Side-chain swaps in a minibinder against the glutamine synthetase beta-grasp domain

The target is the beta-grasp domain of Salmonella typhimurium glutamine synthetase.

Target sequence: HEVKFVDLRFTDTKGKEQHVTIPAHQVNAEFFEEGKMFDGSSIGGWKGINESDMVLMPDASTAVIDPFFADSTLIIRCDILEPGT

Starting binder sequence: SRRRRARLVATEANFDAAMADFAREAPGFGRVVRRIAEVARRLLRVYSDEALNELAEILHEAFGDNWDLVFQHSPDDRPQVVIQVEWDEDDPNQ

This is the structural model for those sequences.
């Protein structure tokens, strides 16, 4: 299967599922080791604010392909970490 | 050559204004912006994996690998779509 997109899923502090979809080419060994930096000010439920950086840490054991669409999307669940922790 | 960026932050409430701002940031992508608007409005009304994938396909076709797409809830708990794109001003075939 050719994977074109990766949908990173996590649950925010209000219990809402959030989606970050990226091109599959951004997902490599470094991604699984370091996660993806993301601007936390775009995510509901975080304290405010401003441009708080957050890290989405993927759980590779949760990866599933969604063959429902014409182009395969890989779904990966993530934990959210604060930088430096 | 010059690297350009544009960002959409849209909810149902601000949709038309957000799309107008996005179109101004990405001049020359009017057809793409209209396609994005059609799908994003639907996604904001009722989430579906299909609509999210349709947006990803539009972005991939127009911007290659230089984008990301977020569906989330704004601080006031409204559905929100955030799209970031990049392209080289001198290379229309990104």
């Amino acid at each position: 299967h050719e994977v074109k997109f990766v949908d990173l899923r996590f649950t925010d502090t209000k219990g809402k599922e959030q989606h970050v979809t990226i091109p599959a080419h951004q997902v490599n060994a470094e991604f699984f080791e370091e996660g993806k930096m993301f601007d936390g000010s775009s995510i509901g439920g975080w304290k405010g604010i401003n441009e708080s950086d957050m890290v989405l840490m993927p759980d590779a054991s949760t990866a599933v392909i969604d063959p429902f669409f014409a182009d395969s999307t890989l779904i990966i669940r993530c934990d959210i970490l604060e930088p430096g922790t | 050559s010059r690297r350009r960026r544009a960002r959409l932050v849209a909810t149902e409430a601000n949709f038309d204004a957000a799309m107008a701002d996005f179109a101004r940031e990405a001049p020359g992508f009017g057809r793409v912006v209209r396609r994005i608007a059609e799908v994003a409005r639907r996604l904001l009304r009722v989430y579906s994996d299909e609509a999210l994938n349709e947006l990803a396909e539009i972005l991939h076709e127009a911007f290659g690998d230089n984008w990301d797409l977020v569906f989330q809830h704004s601080p006031d708990d409204r559905p929100q779509v955030v799209i970031q794109v990049e392209w080289d001003e001198d290379d229309p075939n990104q």

All structures and binding outcomes here are computed predictions, not experimental measurements.

1. With E57→V + F71→H, modelled binding drops. Valine keeps contact with target F5 but cannot form glutamate's salt bridge to target K4. Histidine keeps the backbone hydrogen bond to target H19 but no longer packs against it. Either loss may contribute. The starting binder remains the parent sequence, the best design so far.

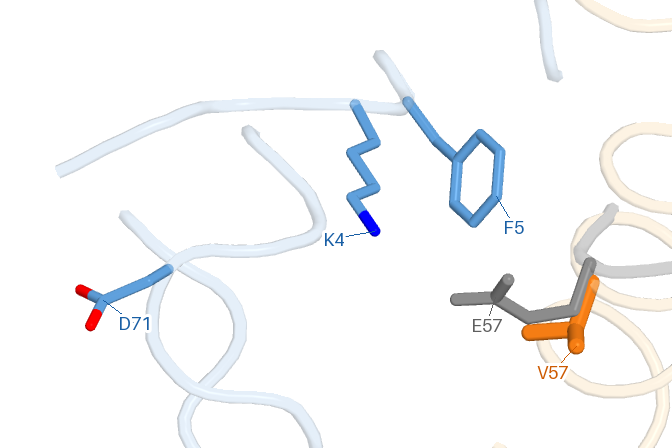
E57→V beside target K4, F5 and D71, with the old side chain gray, the new one orange and target residues blue. Here and below, any dashes link polar atoms that lie close in one sampled model; some don't hold up in repeat predictions, and the text doesn't count them.

2. The combination E25→Q + F71→V + D77→G is a predicted loss for binding. Binder position 25 makes no lasting contact either way. V71 gives up packing against target H19, and glycine removes the salt bridge to target K16, which may explain part of the decline.

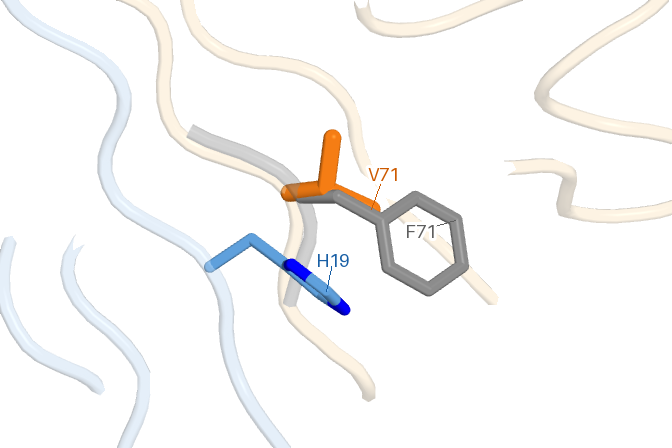
F71→V beside target H19.

3. Introducing L52→T + L69→Q + S74→H is expected to leave binding intact. The shorter T52 loses target H19, while Q69 preserves both backbone pairing and packing with target T21. H74 adds hydrogen bonds to target K14 and K16, so gains may offset losses. The parent sequence stays.

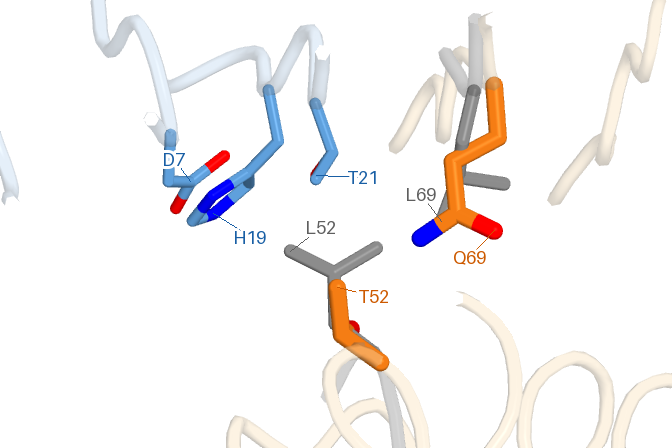
L69→Q + L52→T near target D7, H19 and T21.

4. The computed effect of V70→W + H73→N is unfavorable. Tryptophan extends valine's contacts to target F10, I43 and W46, but N73 loses hydrogen bonds to target Q18 and G44. Binder Y47 and D49 also part from target H19 and R9, respectively. The added hydrophobic contact apparently cannot compensate.

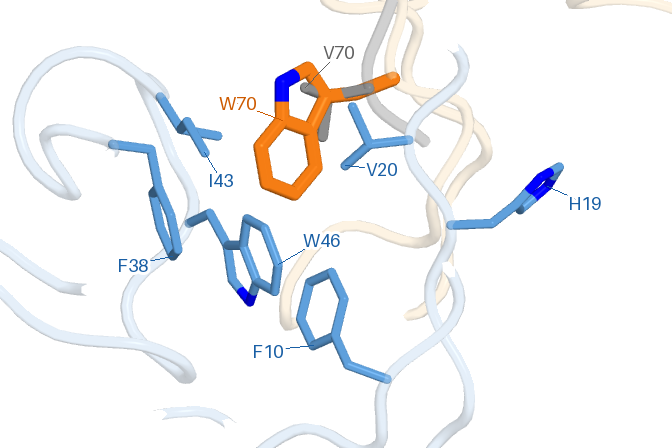
V70→W among target F10, V20, F38, I43 and W46.

5. Introduced into the binder, E57→R + F71→V conserves predicted affinity. Reversing the charge at position 57 trades contacts with target K4 and F5 for a salt bridge to target D71. V71 again keeps only its backbone bond to target H19. Neither swap is retained.

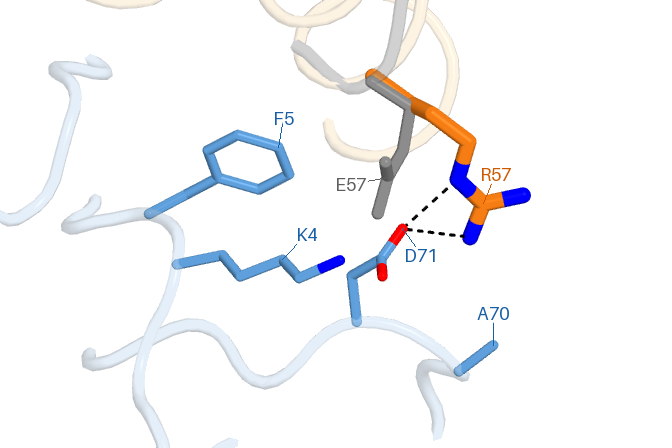
E57→R near target K4, F5 and D71.

6. With D49→E + D65→H + Q72→S, binding would be expected to improve. E49 keeps the salt bridge to target R9. H65 gives up target P23 and a hydrogen bond to target H25, but its backbone, like that of binder W67, now bonds to target Q26. S72 leaves target S42 and I43 for Q18. No single swap can be credited, and all three enter the parent sequence.

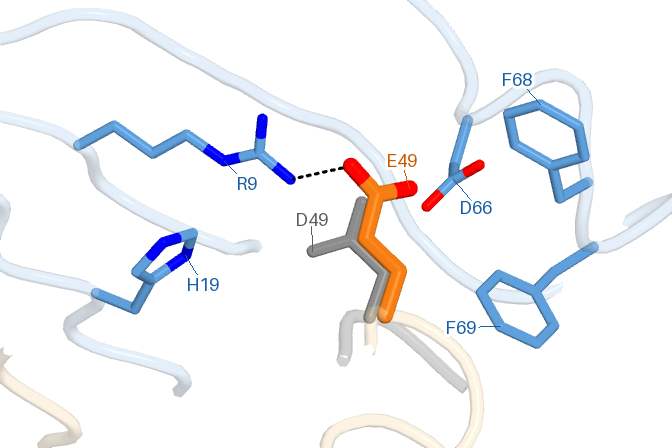
D49→E near target R9, D66 and F69.

7. With E57→R + D68→M + D77→G, modelled binding rises. Methionine replaces a charge beside target F38 and also reaches target V20 and I22, plausibly a better match for this hydrophobic patch. R57 switches its salt bridge from target K4 to D71 while keeping F5. Binder D77 now only grazes target K16, so its removal may cost less than in design 2. All three swaps carry forward.

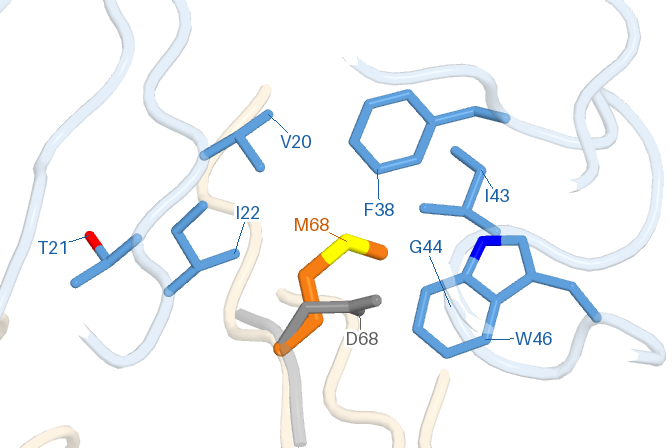
D68→M beside target V20, I22 and F38.

8. The set R57→I + V82→L + Q84→N makes little difference to predicted binding. I57 keeps target F5 but forfeits the salt bridge to target D71, perhaps balanced by L82 settling against target S42 and I43. Binder position 84 remains peripheral, and the parent sequence stands.

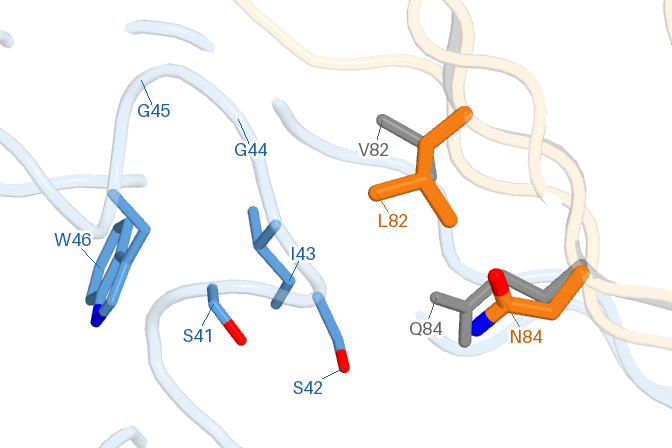
V82→L + Q84→N near target S42 and I43.

9. Introducing R7→M + H60→L + M68→L is expected to lower binding sharply. M7 exchanges a hydrogen bond to target S41 for contact with target I43, L60 keeps target F5, and the branched L68 loses target I22 and F38. The binder shifts on the target, and its Y47 separates from target H19. This rearrangement cannot be assigned to one swap.

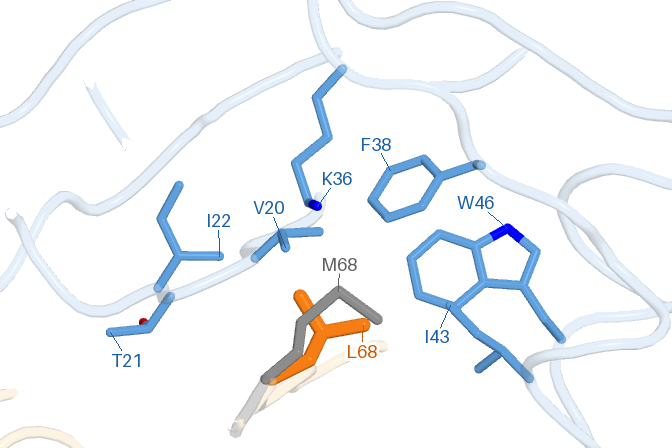
M68→L among target V20, I22, F38 and I43.

10. The computed effect of L52→I + S72→N is unfavorable. Asparagine gains hydrogen bonds to target Q18 and G44, but binder positions 52 and 47 both lose target H19, and binder N53 loses target T73. These losses around the binder's third helix may outweigh the new bonds.

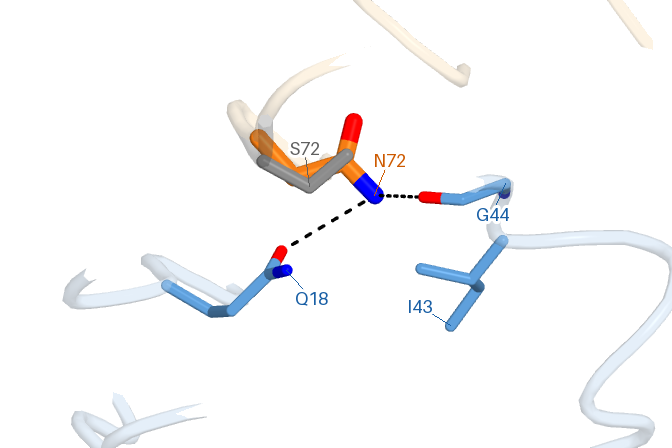
S72→N beside target Q18, I43 and G44.

11. Introduced into the binder, L52→R + H65→D + V70→A improves predicted affinity. Arginine replaces packing against target H19 with a salt bridge to target D7, despite the positive target R9 nearby. Restoring D65 recovers contact with target P23 and the hydrogen bond to H25, while A70 largely withdraws from target V20. The polar gains may be responsible, though none is isolated. This design becomes the parent sequence.

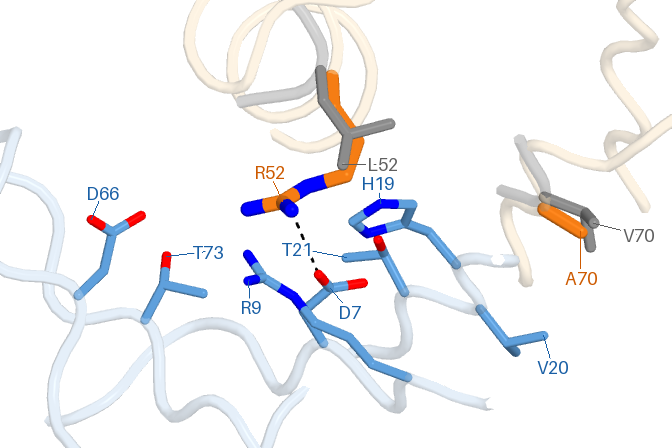
L52→R + V70→A near target D7, R9, H19 and V20.

12. With F71→V + V82→T, binding would be expected to stay level. V71 sheds packing against target H19 but keeps the backbone bond, suggesting that the ring is dispensable here. T82 trades packing against target S42 and I43 for a hydrogen bond to the S42 backbone. The parent sequence is kept.

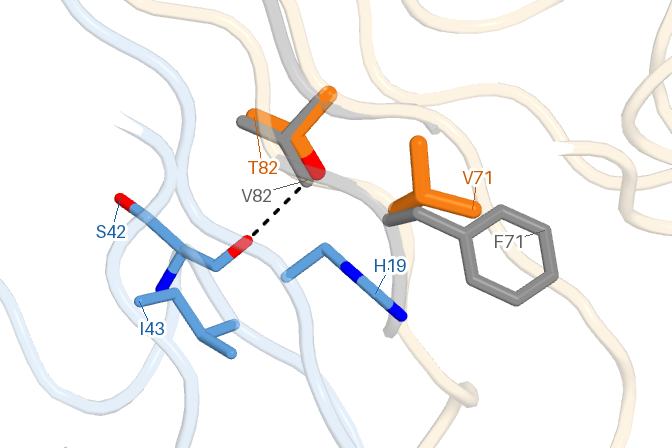
F71→V + V82→T near target H19, S42 and I43.

13. With S72→T + S74→T, modelled binding rises slightly. T72 gives up a hydrogen bond to target G44 and rests against target Q18 and I43, possibly helped by its extra methyl group. T74, like serine, only brushes target G45. Both swaps are retained.

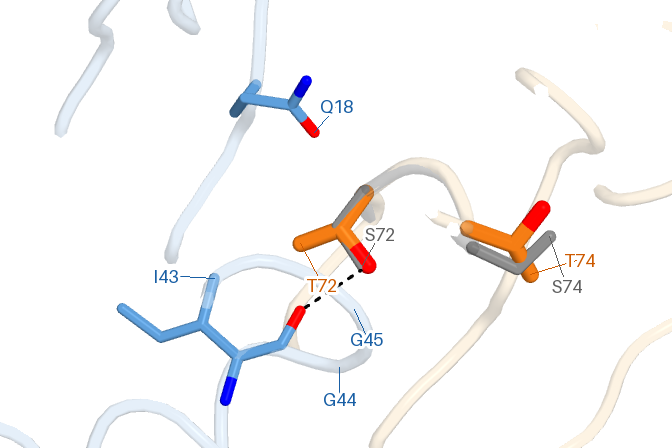
S72→T + S74→T near target Q18, I43, G44 and G45.

14. The combination E49→D + H60→L + F71→V is predicted to be neutral. D49 keeps the salt bridge to target R9, L60 still lies against target F5, and V71 loses packing but retains its backbone bond to target H19. These preserved contacts may explain the tolerance. The parent sequence is unchanged.

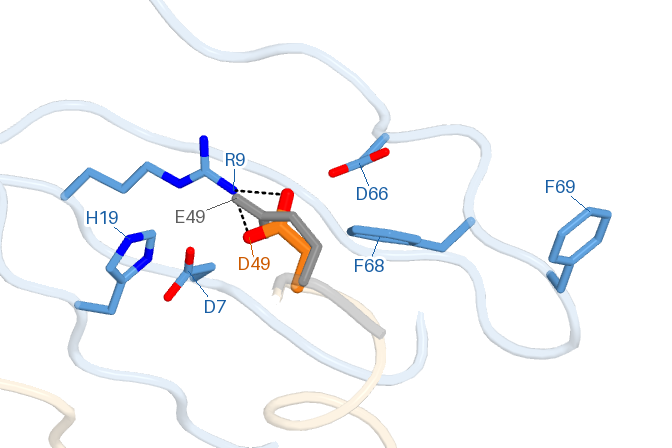
E49→D near target D7, R9, D66 and F68.

Design 13 is the best overall, with a confidently modelled interface and far better predicted binding than the start. It carries D49→E + L52→R + E57→R + D68→M + V70→A + Q72→T + S74→T + D77→G.

Final binder sequence: SRRRRARLVATEANFDAAMADFAREAPGFGRVVRRIAEVARRLLRVYSEEARNELARILHEAFGDNWMLAFTHTPDGRPQVVIQVEWDEDDPNQ

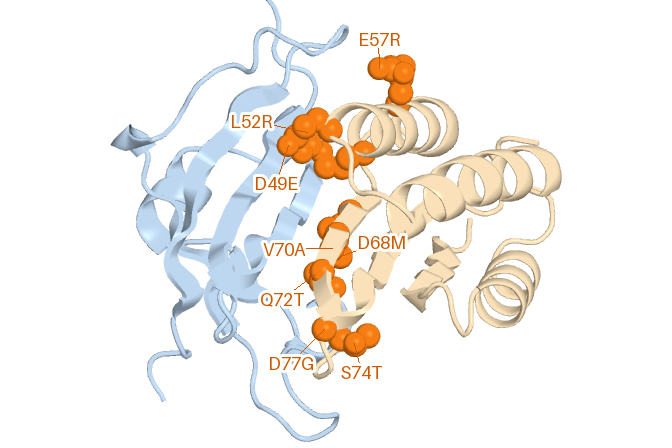
The final complex, with the target pale blue, the binder pale orange and side chains that differ from the start as orange spheres.

The predictions favor a binder strand whose backbone pairs with target T21 and H19 through positions 69 and 71, where some side-chain variation is tolerated. Beside that pairing, they favor hydrophobic coverage: binder W67, never varied, against target F5, I22 and P23, and methionine at 68 against target V20 and I22. Alanine suffices at binder position 70, and threonine suits 72. On the binder's helix, the favored pattern is an acid at 49 for target R9, arginine at 52 for target D7, and histidine or leucine at 60 for target F5. Arginine at 57 complements target D71 but appears replaceable.

Because the swaps come in groups, the cautions are inferences. The predictions disfavor tryptophan at binder position 70 combined with loss of H73, and methionine at 7 combined with leucine at 68. They also argue against changes that separate binder Y47 from target H19, a loss shared by designs 4, 9 and 10.